# Mutational analysis of a minibinder for ribose-5-phosphate isomerase B

A tyrosine on a surface loop marks the site considered here on bacterial ribose-5-phosphate isomerase B. Other aromatic side chains lie nearby, with acidic residues and lysines around them.

Target sequence: MKIAVACDHAGFSLKEEVKVFLKNEGHEILDFGTYDEESCDLSDYIYPAALAVAEGKAERGIFIDGVGYGSALIANKISGLYAAVCQDPFCAKLARSHSNTNVLCIGGKIIGSGIAMEIVNTWMTTEFLSEVDKYKKRVDKITEISEKHLKSLKSLEK

Starting sequence of the 64-residue minibinder: MLRRDKGYPFTRLEIMRILQDYINRKSAGMSDEERDEFGRKEHRRFKRAARSGELQEFIRRLQQ

In silico complex, binder last:
Amino acid sequence: MKIAVACDHAGFSLKEEVKVFLKNEGHEILDFGTYDEESCDLSDYIYPAALAVAEGKAERGIFIDGVGYGSALIANKISGLYAAVCQDPFCAKLARSHSNTNVLCIGGKIIGSGIAMEIVNTWMTTEFLSEVDKYKKRVDKITEISEKHLKSLKSLEK
Amino acid sequence: MLRRDKGYPFTRLEIMRILQDYINRKSAGMSDEERDEFGRKEHRRFKRAARSGELQEFIRRLQQ
């Protein structure tokens, strides 16, 4: 699967470990930076990566900042992205199976690498339960809200 | 759409998108390691251009 990865300086170390894990699982990685631990603005790196997911250049995104909330806020402002902050593998399972998230957000200052790889593995291997009517309906309502309040990517193109 | 006056239609976030599109085009066919190094180099060039006031010329080259 083609995965966009991005981070700020607080997520850099964990992002590099996540890249190794995903490559070992046979995924193709698009790395949007950042590229060291020098302080930077989160949005500068998350925004291009989030666009790559929204435009279909990557199928999913995994974004890592200090606690994960900034990355999720940015991703969820872009039409077509459904982002969740996951702090454990159970959260990752439900973020996929119930909510059909296409963006995973992890806190590099919060989550140790052992748990982080379990989160990533669970999130990457759990399918959306689209055959369960209540989960499908709940996601469809989120899409309706998004279409009402967020501009489509087509309306933002030159 | 957000636009900057003074003949620069690009916000900082639009610049980051343009930069990443350029990296993706120019790194096609590279290994993963080569792509990462190319991306690092271009981001360093961007930071230098921003600091030295040469961002207009830098962006113009990216769009070719």

All structures and binding effects described here are model predictions, and experiments might show something different. The loop tyrosine is target Tyr35, and the binder faces it and the neighbouring surface with helices 1 and 2. Each mutant is made from, and compared with, the best design so far, called the incumbent.

## Helix 2 and the N-terminal loop

Met1Arg/Arg35Phe/Lys47Glu is predicted to bind far worse than the starting design and is discarded. In the incumbent, binder Met1 has no stable partner, Arg35 grazes target Leu30, and Lys47 forms a salt bridge with target Glu38. Glutamate at position 47 could turn that attraction into repulsion. However, the mutant cannot be placed reliably on the target, and the loss cannot be assigned to any one mutation.

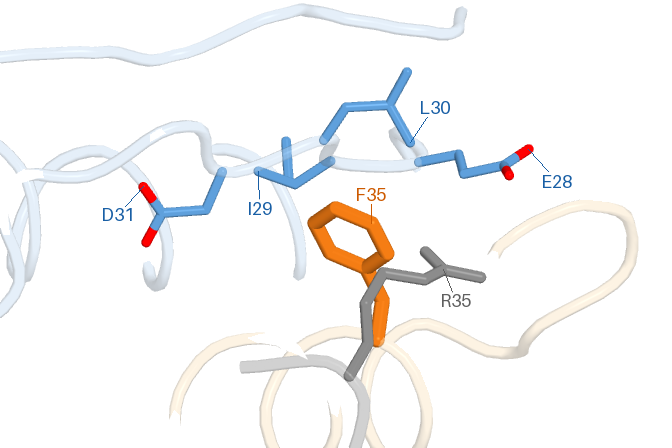
Binder Arg35Phe near target Glu28, Ile29, Leu30 and Asp31, with the old side chain in gray, the new one in orange and target residues in blue. These views use one predicted model apiece and draw its polar contacts as dashes; a bond that most other predictions lack is treated as absent in the text.

Arg3Lys leaves predicted binding essentially unchanged and is not kept. Neither basic side chain makes a lasting contact from this position in the binder's N-terminal loop. Elsewhere, binder Lys47 gains a salt bridge to target Asp36, without evident benefit.

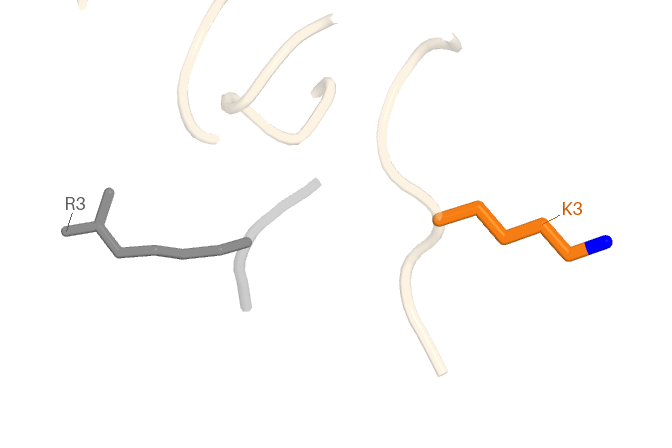
Binder Arg3Lys, with the old binder superposed on the new pose and no target residue near enough to draw.

Met1Arg/Phe10Gln/Lys47Arg is predicted to bind about as well as the incumbent, which stays. Binder loop positions 1 and 10 lack steady partners before and after. Arg47 keeps the positive charge but loses the salt bridge to target Glu38, suggesting that this pairing is dispensable. The tolerance of Met1Arg here also makes it an unlikely cause of the first mutant's decline.

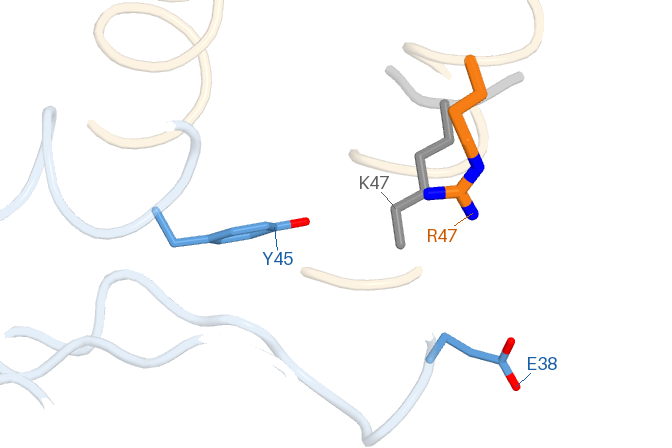
Binder Lys47Arg with target Glu38 and Tyr45.

## The helices over the aromatic patch

Met1Tyr/Met16Asn/Arg17Pro is predicted to bind worse and is dropped. Binder Met1 has no contact to lose, but in helix 1 Met16 rests against target Asp44 and Arg17 against target Leu51. Asparagine is shorter and more polar than methionine, and proline lacks the backbone NH needed for helical hydrogen bonding. Either could undermine this face, although the mutant's binding mode is too uncertain to tell.

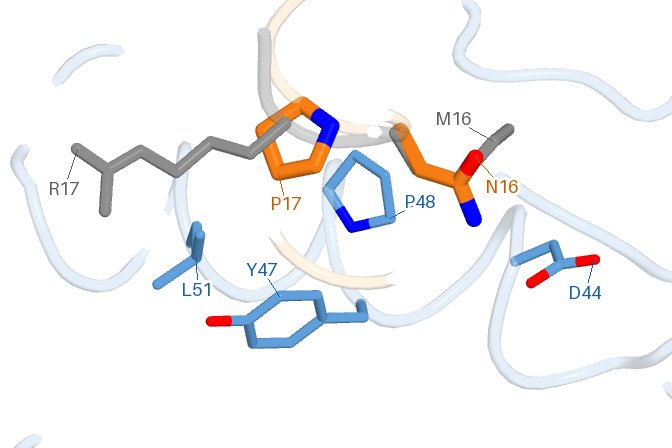
Binder Arg17Pro and Met16Asn with target Asp44, Tyr47, Pro48 and Leu51.

His43Leu is predicted to bind better and becomes the incumbent. At this helix 2 position, both histidine and leucine lie against target Tyr35 and Tyr45. Leucine probably suits the rings because it covers them without burying polar nitrogens. Contacts also rearrange elsewhere. Binder Asp32 replaces binder Asp36 as the partner of target Lys19, approaches the like-charged target Glu16 and stops packing against target Lys23, while binder Arg40 meets target Asp36.

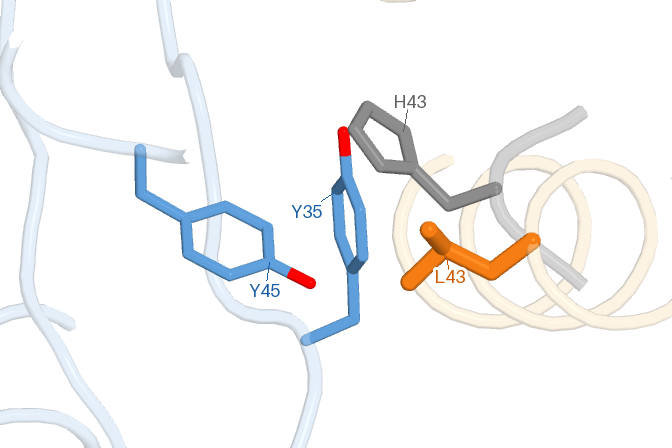
Binder His43Leu beside target Tyr35 and Tyr45.

With Arg35Pro, the design is predicted to bind worse, so arginine stays. In the current incumbent, binder Arg35 lies along target Asp31 and hydrogen-bonds to its backbone. Proline does neither and may also distort helix 2. Binder Asp32 loses its salt bridges, and those gained by binder Asp21, Asp36 and Lys47 evidently do not compensate.

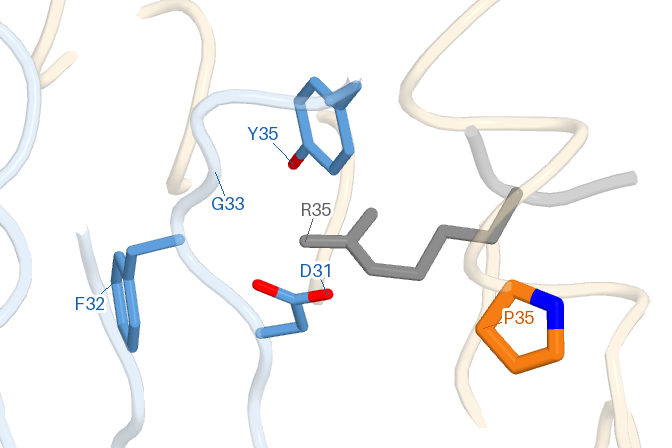
Binder Arg35Pro with target Asp31, Phe32, Gly33 and Tyr35.

Gln20Met yields a design predicted to bind better, and it is carried forward. From helix 1, binder Gln20 touches target Phe32 and Pro48 and hydrogen-bonds to target Tyr35 and the Phe32 backbone. Methionine gives up those bonds but fits against target Phe32, Tyr35, Tyr45 and Pro48 together. Broader nonpolar contact plausibly outweighs the lost polar interactions, even though binder Asp36 also ceases to touch target Tyr35.

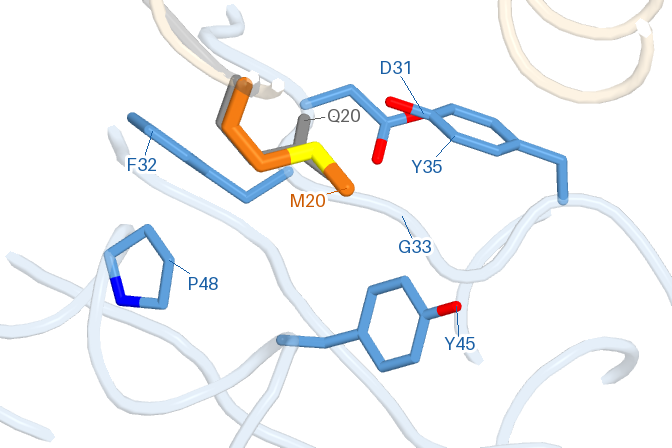
Binder Gln20Met among target residues including Phe32, Tyr35, Tyr45 and Pro48.

## Helix 3 and the centre of the interface

Glu54Lys makes no appreciable difference to predicted binding and is not retained. The position belongs to binder helix 3, where neither glutamate nor lysine engages the target consistently, which may be why a full charge reversal is tolerated.

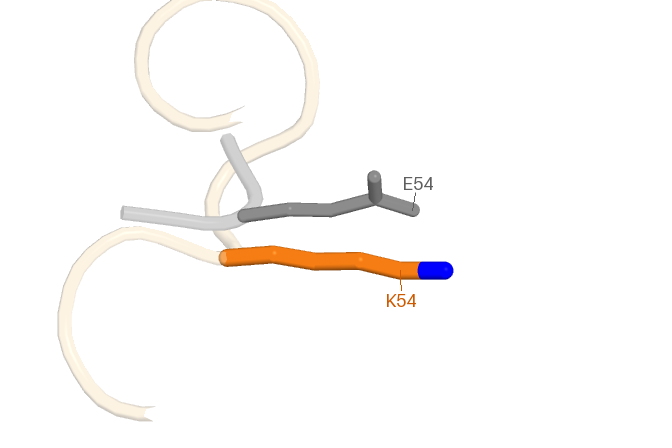
Binder Glu54Lys, with no target residue close enough to show.

The Met16Lys/Arg35Thr mutant is predicted to bind far worse and is rejected. In the incumbent, binder Met16 covers target Asp44 and Tyr45, and Arg35 bonds to the backbone of target Asp31. Lysine might seem a natural partner for aspartate, but partly burying its charge beside a ring could be costly. Threonine, meanwhile, is short and a poor helix former. No dependable bound structure emerges to distinguish these explanations.

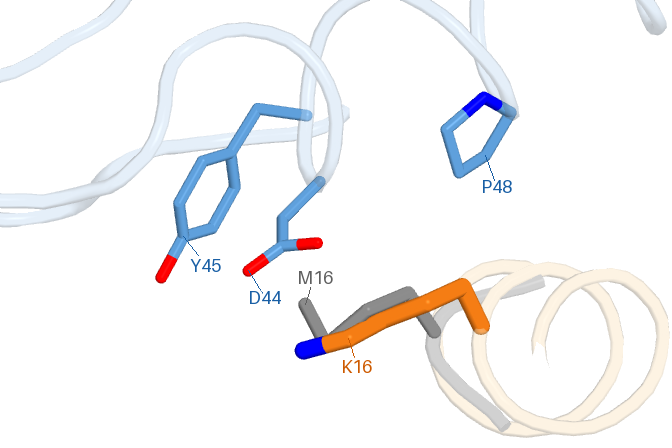
Binder Met16Lys with target Asp44, Tyr45 and Pro48.

Arg12Asn/Met20Val/Asp36Trp is also predicted to bind far worse, leaving the incumbent in place. Binder Asn12 loses the packing and salt bridge that arginine makes with target Asp44. Binder Val20 still reaches target Phe32, Tyr45 and Pro48, but not Tyr35. Binder Trp36 removes a negative charge near target Glu16 and Asp31 and touches target Phe12, Glu16 and Tyr35. That apparent gain does not rescue the mutant, perhaps because coverage of the tyrosines thins further: binder Arg40 leaves target Tyr35, and binder Leu43 leaves target Tyr45.

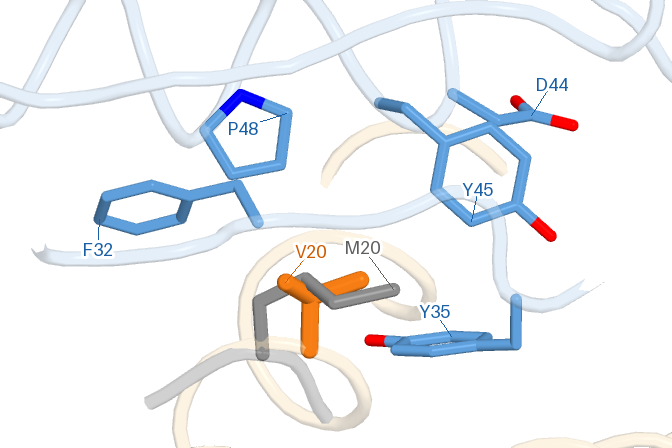
Binder Met20Val with target Phe32, Tyr35, Asp44, Tyr45 and Pro48.

For Met20Gln/Arg35Gln, predicted binding is about level with the incumbent, which is kept. Binder Gln20 recovers its hydrogen bonds to target Tyr35 and the Phe32 backbone. Binder Gln35 loses the backbone bond to target Asp31 and only brushes that residue and target Tyr35. Given the earlier gain from Gln20Met, the contacts do not explain this tie, and methionine's advantage may depend on its neighbours.

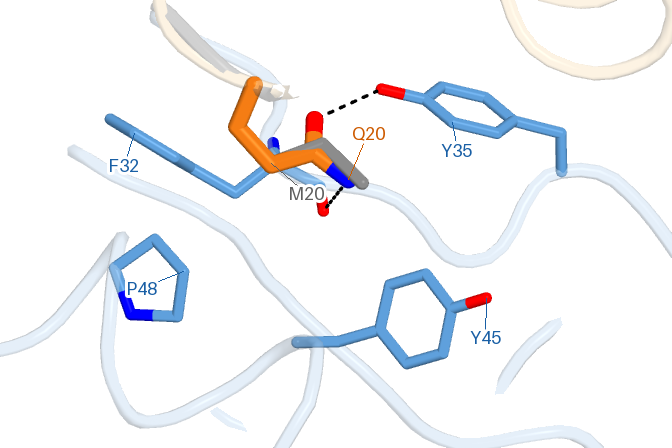
Binder Met20Gln with target Phe32, Tyr35, Tyr45 and Pro48.

Met20Phe is predicted to bind neither better nor worse, and methionine remains. The ring meets all of methionine's partners and adds target Gly33, but binder Ile23 loses contact with target Tyr35, and binder Arg35 no longer packs against target Asp31. The patch appears to accept a larger hydrophobe at some cost to adjacent contacts.

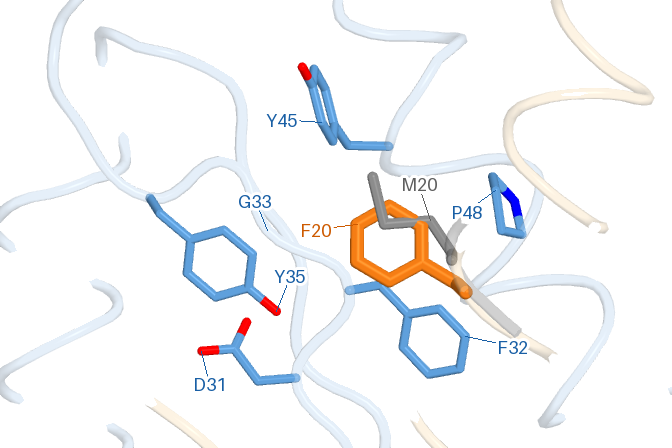
Binder Met20Phe with target Asp31, Phe32, Gly33, Tyr35, Tyr45 and Pro48.

## The target strand and the rim

Arg17Thr/Asn24His is predicted to bind better, and both helix 1 mutations are adopted. Binder Thr17 exchanges arginine's packing against target Leu51 for glancing contacts with target Tyr47, Pro48 and Leu51. Binder His24 keeps asparagine's contact with target Leu30, adds target Phe32 and hydrogen-bonds to the strand backbone at target Asp31. Packing by binder Ile23 and Arg35 lapses again. A ring that can both pack and hydrogen-bond seems well matched to this surface, but neither mutation is tested alone.

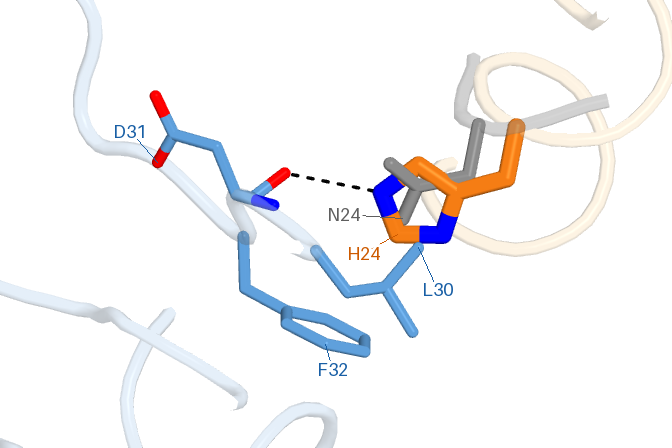
Binder Asn24His beside target Leu30, Asp31 and Phe32.

Met1Gln has little effect on predicted binding and is not carried forward. The binder's first residue only skims target Lys158 in the incumbent, and glutamine finds no regular partner. So slight a contact between chain ends probably contributes little.

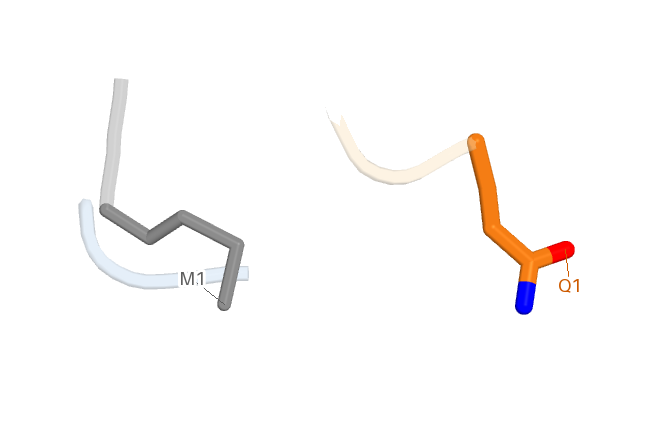
Binder Met1Gln, with the old binder overlaid on the new pose and no target residue within drawing range.

With Tyr8Lys/Asp32Ser/Leu55Ala, the binder is predicted to bind better, and this mutant takes over as incumbent. Binder positions 8, in the loop, and 55, in helix 3, make no persistent target contact in either form. In helix 2, Ser32 hydrogen-bonds to target Lys23, replacing aspartate's salt bridge and packing. A neutral residue may suit a rim that also carries acidic groups, but the contacts do not clearly account for the gain, and the other mutations could act through the binder's fold.

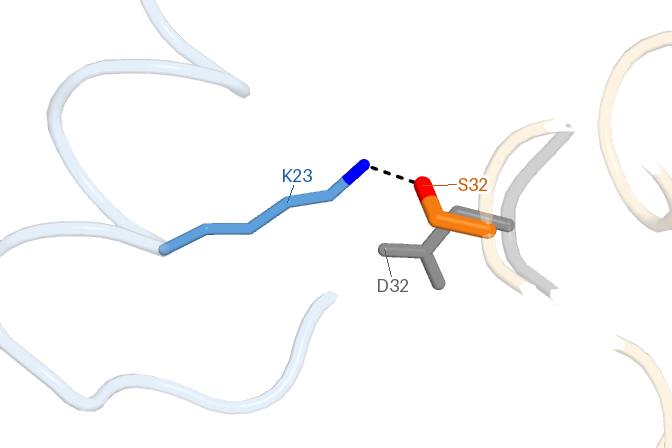
Binder Asp32Ser with target Lys23.

## The start of helix 1 and the tyrosine loop

Arg12Phe/Leu13Arg/Leu43Ala is predicted to bind far worse and is set aside. The binder shifts on the target, with position 12 abandoning target Asp44 for Tyr47. Binder Leu13 lies against target Ser43 and Tyr47, whereas Arg13 contacts target Tyr47 and Leu51 and forms salt bridges with target Glu55 and Glu157. The small binder Ala43 retains target Tyr35 but loses Tyr45, and binder Met16 moves from target Tyr45 to Pro48. The new salt bridges apparently cannot replace the original fit, though the mutations' separate effects are unresolved.

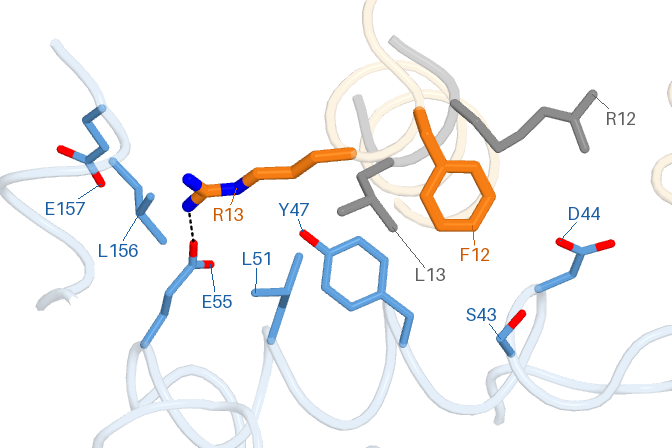
Binder Leu13Arg and Arg12Phe, with the old binder superposed on the new pose, near target residues including Ser43, Asp44, Tyr47, Leu51, Glu55 and Glu157.

Arg40Lys is predicted to bind much as the incumbent does, and arginine is retained. Both side chains reach from binder helix 2 to lie against target Tyr35, but only arginine hydrogen-bonds to its backbone. That bond therefore seems to add little when a long side chain still covers the tyrosine.

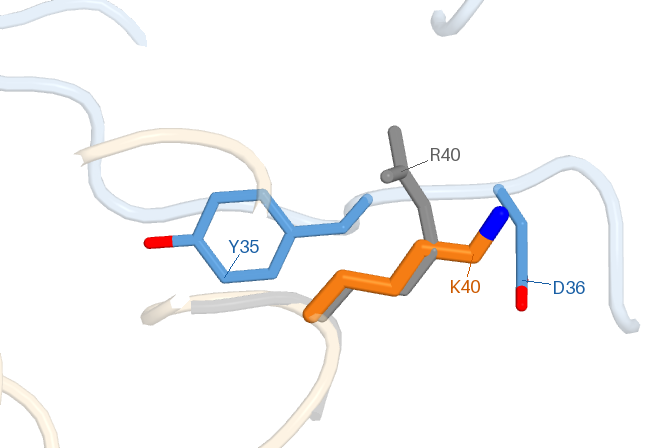
Binder Arg40Lys with target Tyr35 and Asp36.

## The interface as a whole

The best design carries Tyr8Lys/Arg17Thr/Gln20Met/Asn24His/Asp32Ser/His43Leu/Leu55Ala. It is predicted to bind far better than the starting design, and its interface is modelled with confidence.

Final sequence: MLRRDKGKPFTRLEIMTILMDYIHRKSAGMSSEERDEFGRKELRRFKRAARSGEAQEFIRRLQQ

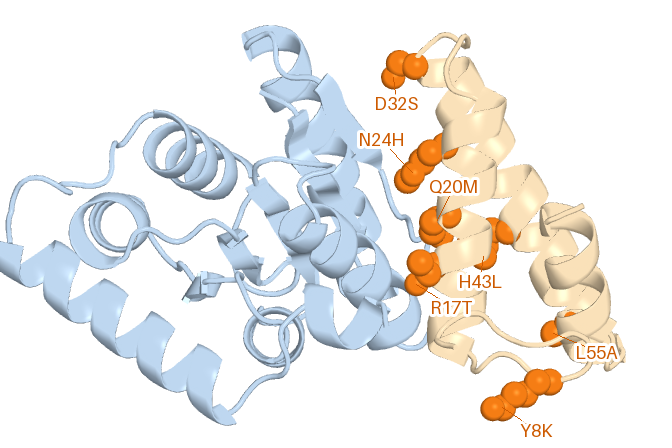
The final complex, with the target in pale blue, the binder in pale orange and side chains that differ from the start as orange spheres.

The predictions favor nonpolar coverage of the target patch formed by Phe32, Tyr35 and Tyr45. The clearest evidence, from single mutations, supports leucine at binder position 43 and methionine at 20, where phenylalanine does about as well and glutamine ties when paired with Arg35Gln. Arginine or lysine at binder position 40 serves to cover target Tyr35. Toward the rim, the favored design places histidine at 24 against the target strand and serine at 32 beside target Lys23, although each is supported only in combination with other mutations.

Binder Arg12, Leu13 and Met16 supply a salt bridge to target Asp44 and hydrophobic packing around it. They appear worth preserving, since every combination that alters them is predicted to bind worse. The predictions also argue against proline in the contacting helices and, less directly, against charges at binder positions 13 and 16, small side chains at 20 and 43, and an acid facing target Glu38. Single mutations away from the interface bring no predicted benefit, and extra peripheral salt bridges appear to be a poor substitute for close packing on the aromatic patch.